Scientist: The target is an SCP2 sterol-binding domain-containing protein from Actinomycetota: MTDATAEFFDALSQSGHEPLLEKAKGTVSFELTNGTRVECWLVTLENGDVNVSRKNAKADCTVRVNKDLFEAIAAGQANAMAAFLRGEVAIDGDMELMALFQRVFPGPPTKRPRRQNGGSVGRSS

The starting nanobody is: QVQLVESGGGLVQAGGSLRLSCAASGFTISIYTFAWYRQAPGKEREWVAAIFPGGSSTKYADSVKGRFTISRDNAKNTVYLQMNSLKPEDTAVYYCYVWFFGDYWGQGTQVTVSA

Backbone model:
């Protein structure tokens, strides 16, 4: 059995400093439902530094979503905003923090990729 | 500077096989999720497959499940899409795509499957 959720958060933790998140400060908790169980992942953001833990603690923003849907979003298969508007993703707390953090999820794939300067990943044409 | 270069497309008869490559430069691929998308003329771009950073978790569109396999070779800094049992409906330009704190696309490679 593979765990795409763990692969996603492990990679996020390894990204280190991200210039796109330098203005984000606070904590985001992901509460991922999987049948009757809830998996928690806590992301701490400060000055572009990203730390991920399995703590189940109060956060400035909490995202609640089915684990399968989360993995589809992380894979670029499903669109995060569309899922939110359909009520499949619940976001509680600091919405400005979530708006800044959403940059870790794939954007709409209908246009040519934008240039990324100063980040850990540059641009493509 | 990040670049993604797709290759391996071509003309093939239905039932045939092709292997697409997405060669990455300017970064190492080990911590990134990659996806393949395709776009046929006059249609919206369609998600095909994805491979998570650990390489063990993969996802596929229902239309290609069992026929296509996404894989990665970190030593070659390359992601692959093995396409078997090809159908005319698979005809499209295929794009590889990577993201984490941004998103990047390749230029695409044409796959044409004749009846």

How does it sit?

Colleague: Structures and binding changes alike come from computer predictions, not laboratory measurements. Numbering runs sequentially along each chain. The binder's CDR2 hydrogen-bonds to target Glu7 and rests Phe52 against a helical, alanine-rich patch. In CDR3, Trp99 meets target Phe105 and Pro106, while framework Tyr37 and Trp47 bond to the target backbone at Gly76 and Ala75.

Scientist: What does the first round's edit, F52N, do?

Colleague: Computed binding goes down sharply. Phe52 covers target Ala4, Glu7, Ala74 and Ala75, whereas the Asn52 variant cannot be placed reliably. A small polar amide is probably a poor match for those methyl groups.

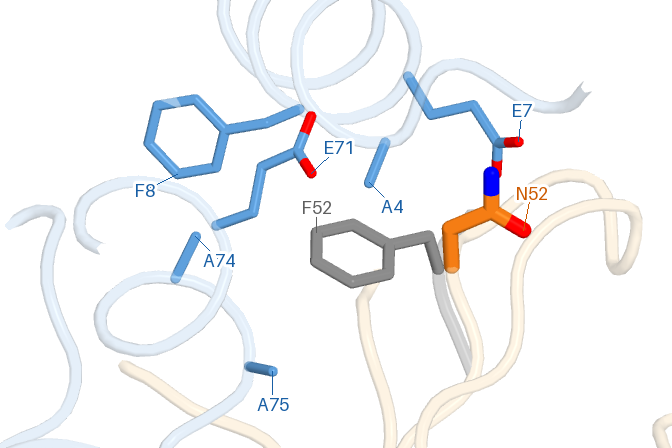
F52N overlaid on the earlier pose near target Ala4, Glu7, Ala74 and Ala75, with the old side chain gray, the new orange and target residues blue. Dashes in these pictures mark polar contacts in a single prediction; the description keeps to bonds found in a majority of the models.

Scientist: And G54A, in the same loop?

Colleague: The calculation favors it. Ala54 keeps glycine's backbone hydrogen bond to target Glu7 and adds packing there, plausibly through its methyl group. The binder shifts, and its Ser56 backbone also bonds to Glu7. This becomes the parent sequence, the best so far and the base for further edits.

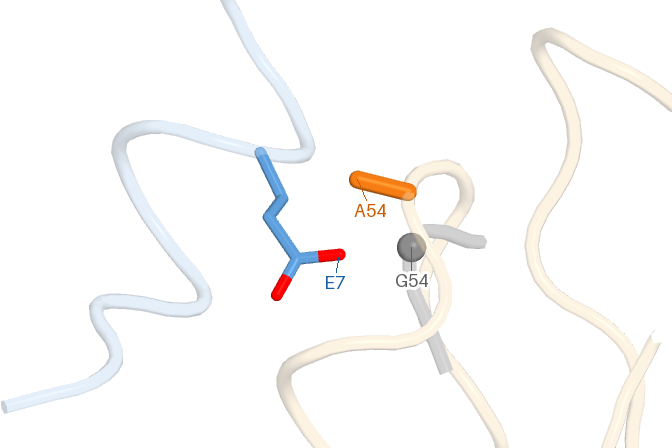
G54A beside target Glu7.

Scientist: What about F52Y with D103H in CDR3?

Colleague: That pair is disfavored by the calculation. Tyr52 gains a hydrogen bond to the backbone of target Glu71 but leaves Ala74. His103 lies against target Gly107, which Asp103 only grazes. The pose moves, and neither edit can be blamed individually.

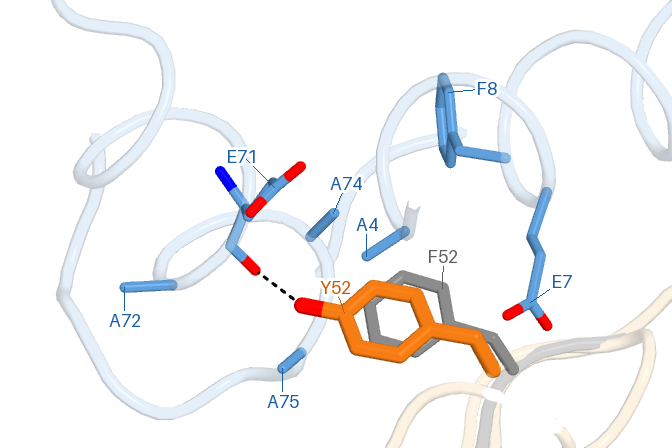
F52Y near target Ala4, Glu7, Glu71 and Ala75.

Scientist: Suppose F52Y comes with F101G in CDR3.

Colleague: Computed binding goes up, and both join the parent sequence. Tyr52 again bonds to target Glu71. Position 101 trades packing against target Glu18, Leu20, Leu21, Arg103 and Val104 for a backbone-to-backbone bond with Arg103. Binder Ile31 and Tyr32 now reach target Glu18, so removing the ring may let the nanobody settle differently.

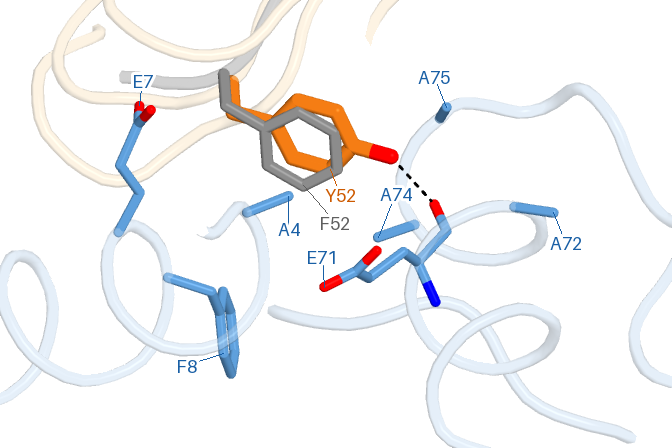
F52Y beside target Ala4, Glu7 and Glu71.

Scientist: How do T33L in CDR1 and G55N in CDR2 fare?

Colleague: They are strongly disfavored by the calculation. In the parent sequence, Thr33 touches target Ala74 and the Gly55 backbone bonds to target Glu7. The variant has no dependable pose. Leucine might crowd the patch, or the loop might need glycine's flexibility.

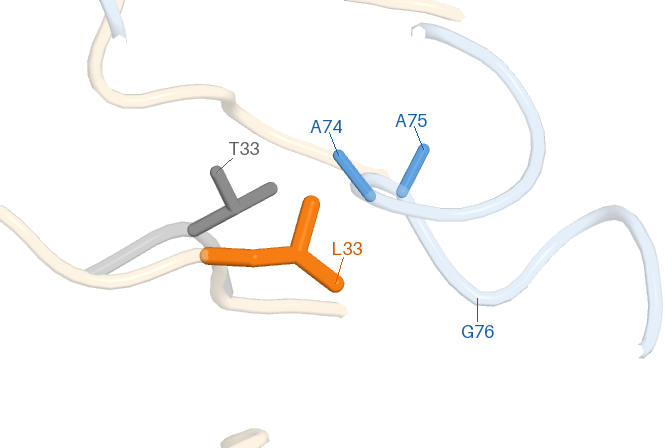
T33L overlaid on the earlier pose near target Ala74, Ala75 and Gly76.

Scientist: And K59R in CDR2 with W99D in CDR3?

Colleague: Computed binding drops steeply, and no convincing complex emerges. Lys59 ordinarily bonds to target Gln77, while Trp99 bonds to the target's Gln102 backbone and covers Val104, Phe105 and Pro106. Putting a small charged group against that nonpolar stretch seems the likelier cause, though the edits are not separated.

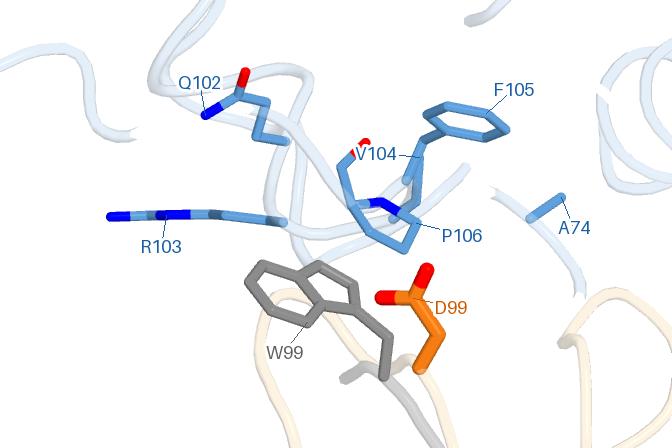
W99D overlaid on the earlier pose near target Gln102, Val104, Phe105 and Pro106.

Scientist: What happens with Y52F and G101L?

Colleague: The calculation heavily disfavors them. Phe52 lacks the hydroxyl to bond to target Glu71, and Leu101 loses the bond to target Arg103 without finding a stable contact. The binder shifts, and CDR1 lets go of target Leu12 and Glu18, largely undoing the fourth round's rearrangement.

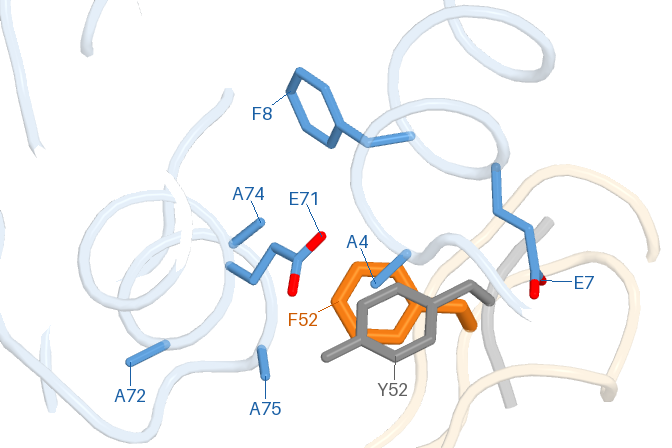
Y52F near target Glu71, Ala74 and Ala75.

Scientist: What about Y52W with Y104L in CDR3?

Colleague: Computed binding rises, and the parent sequence takes both. Trp52 gives up tyrosine's hydrogen bond but spans target Ala74 and Ala75 as well as Ala4, Glu7 and Glu71. Tyr104 only brushes target Ser120, and Leu104 has no consistent partner. The broader ring is a plausible explanation, but it is not tested alone.

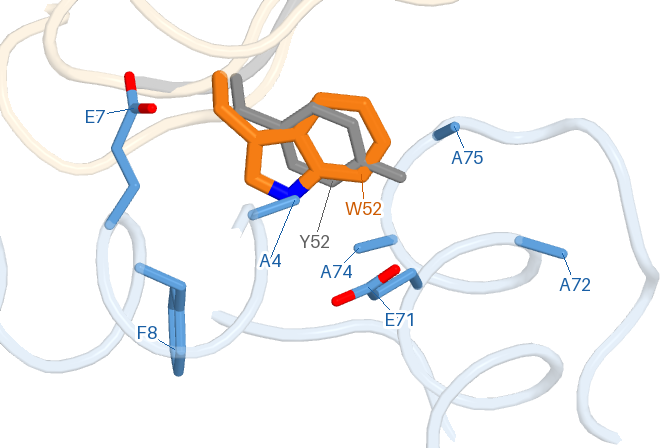
Y52W among target Ala4, Glu7, Glu71, Ala74 and Ala75.

Scientist: And S56L in CDR2?

Colleague: Computed binding is about level, so Ser56 stays. Either residue bonds to target Glu7 through its backbone, which may explain the tolerance. Leucine adds packing against Glu7, while binder Ser57 loses its bond to target Thr2.

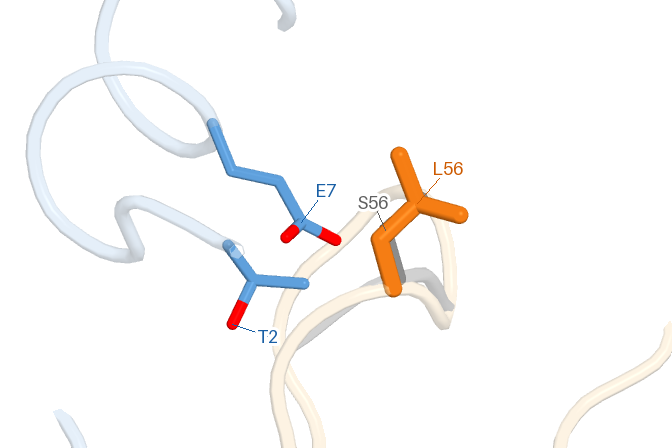
S56L beside target Thr2 and Glu7.

Scientist: How about I31M in CDR1 together with A54W?

Colleague: Computed binding falls a long way. Ile31 nestles among target Ala11, Leu12, Glu18 and Val104, and Ala54 sits against target Glu7, but the variant's placement is uncertain. Tryptophan may be too bulky for the turn, or flexible methionine may fit less snugly than isoleucine.

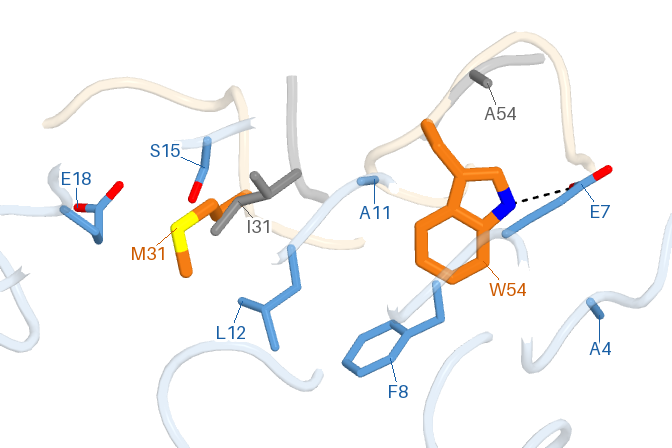
I31M and A54W near target Glu7, Ala11, Leu12 and Glu18.

Scientist: What does T33I do?

Colleague: It leaves computed binding essentially unchanged and is not kept. Isoleucine, branched near the backbone like threonine, still touches target Ala74. Nearby gains and losses may cancel: binder Trp52, for example, picks up target Phe8 but leaves Ala74.

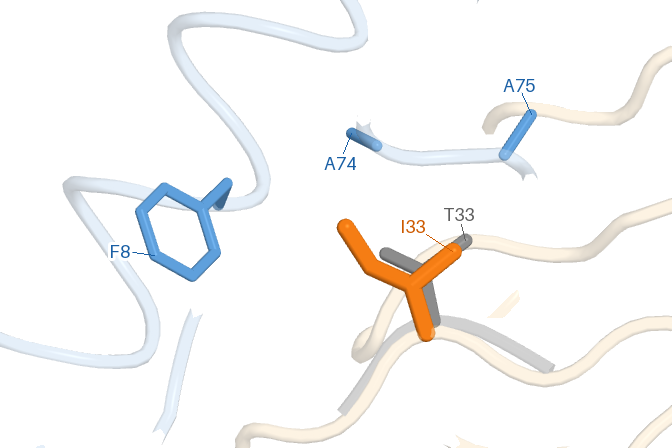
T33I near target Phe8, Ala74 and Ala75.

Scientist: And W52F with S56G?

Colleague: This round is strongly disfavored by the calculation. The smaller ring no longer reaches target Glu71, although Gly56 retains the backbone bond to target Glu7. The pose changes, pulling binder Ile31 off target Ala11, Leu12 and Glu18. Reduced coverage or a looser loop could be responsible.

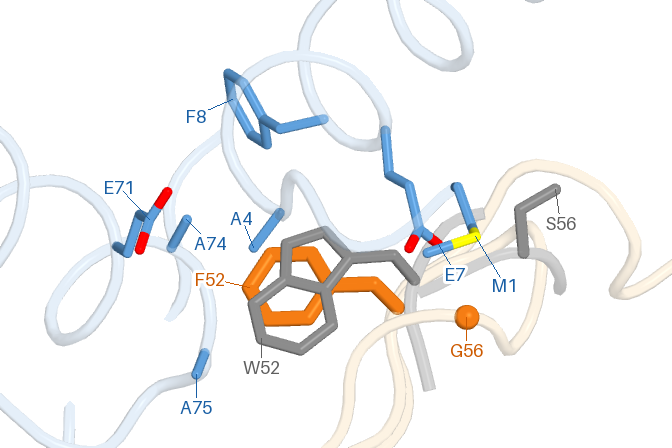
W52F and S56G near target Ala4, Glu7 and Glu71.

Scientist: What about S57G, also in CDR2?

Colleague: Computed binding goes down greatly, leaving no trustworthy pose. Ser57 hydrogen-bonds to target Thr2, Glu7 and the Ala4 backbone. Glycine removes the hydroxyl and adds flexibility, which probably unravels that network.

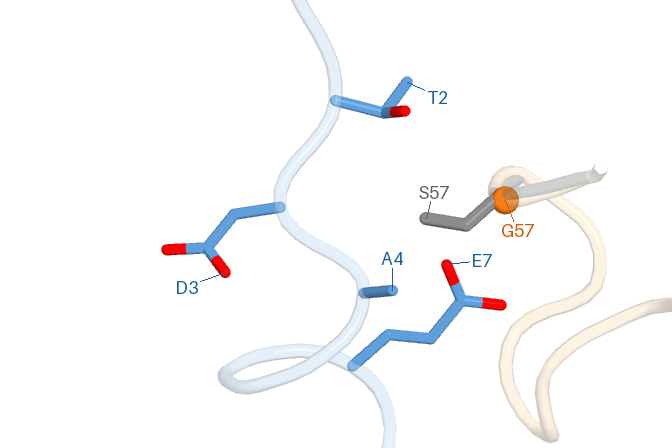
S57G overlaid on the earlier pose near target Thr2, Ala4 and Glu7.

Scientist: How does T33W fare?

Colleague: The calculation disfavors it by a wide margin. Threonine fits against target Ala74, but with tryptophan the binder has no reliable placement. Since isoleucine is tolerated, size or shape seems a likelier problem than the lost hydroxyl.

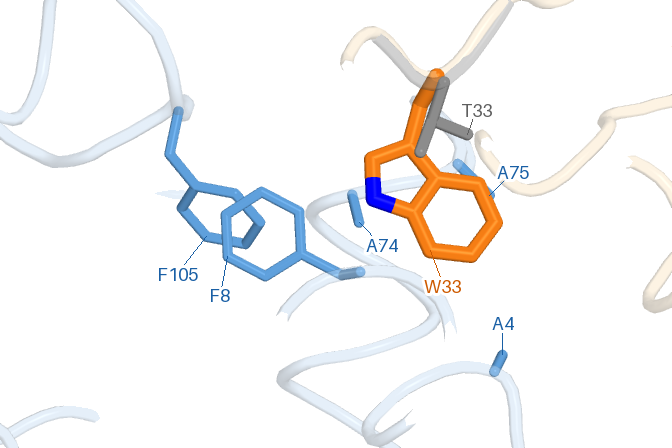
T33W overlaid on the earlier pose near target Phe8, Ala74 and Phe105.

Scientist: And Y32M in CDR1 with P53H in CDR2?

Colleague: Computed binding is much lower. Tyr32 normally leans on target Val104, and Pro53 on target Phe8 and Ala11. Compact, rigid proline may both fit that surface and shape the loop, but with no credible pose, the contacts cannot identify the cause.

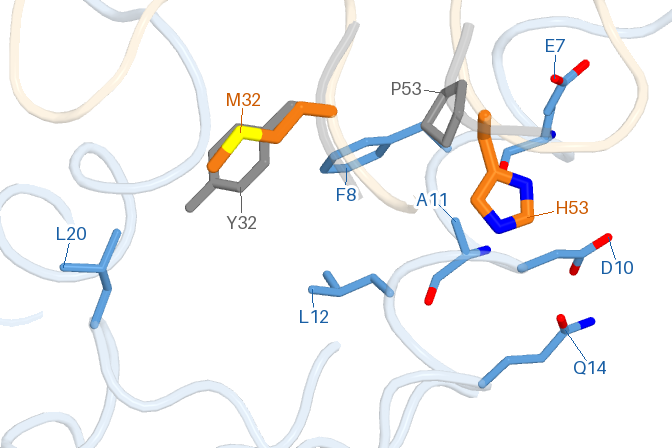
P53H and Y32M overlaid on the earlier pose near target Phe8, Ala11 and Leu20.

Scientist: What about T33I with S57I?

Colleague: Computed binding goes down. Ile33 keeps the contact with target Ala74, while Ile57 lies against target Thr2, Asp3, Ala4 and Glu7 without serine's hydrogen bonds. T33I alone is neutral, which points to S57I and suggests that packing cannot replace those bonds.

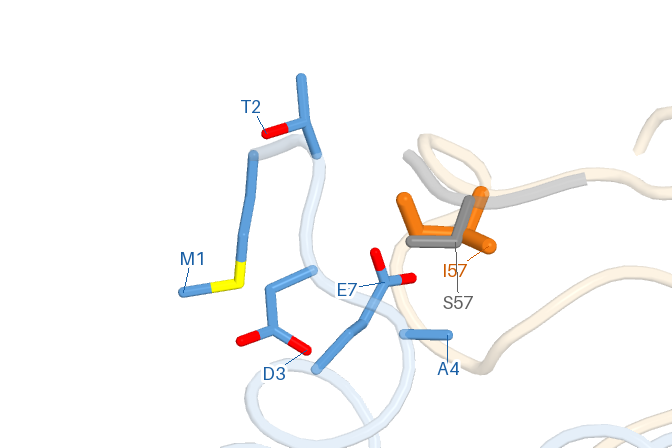
S57I beside target Thr2, Asp3, Ala4 and Glu7.

Scientist: Which design is best overall?

Colleague: The eighth round's, carrying F52W, G54A, F101G and Y104L relative to the start. Its computed binding is far better than the starting design's, and its interface is confidently predicted. Its sequence is: QVQLVESGGGLVQAGGSLRLSCAASGFTISIYTFAWYRQAPGKEREWVAAIWPAGSSTKYADSVKGRFTISRDNAKNTVYLQMNSLKPEDTAVYYCYVWFGGDLWGQGTQVTVSA

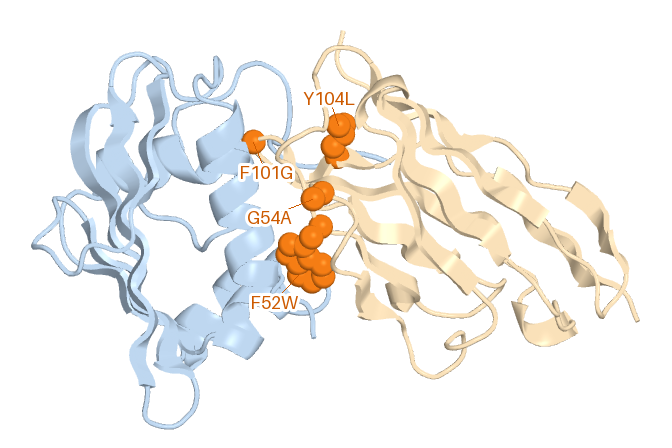
The final complex, with the target pale blue, the binder pale orange and side chains differing from the start as orange spheres.

Scientist: So what does this target want from a binder?

Colleague: The predictions favor a CDR2 that surrounds target Glu7 with backbone hydrogen bonds from positions 54 to 57, with a small alanine at 54 and serine's hydroxyl at 57. They favor a broad aromatic at binder position 52 over the alanine patch, and a compact threonine or isoleucine at 33.

The best model also has nonpolar binder Ile31 and Pro53 against target Ala11, Trp99 over target Phe105 and Pro106, and Gly101 bonded to target Arg103, although the evidence at those positions comes from paired edits. The predictions argue against a small polar residue at 52, a bulky ring at 33 and losing the hydroxyl at 57, and less certainly against charge at 99 or bulk at 54 and 101.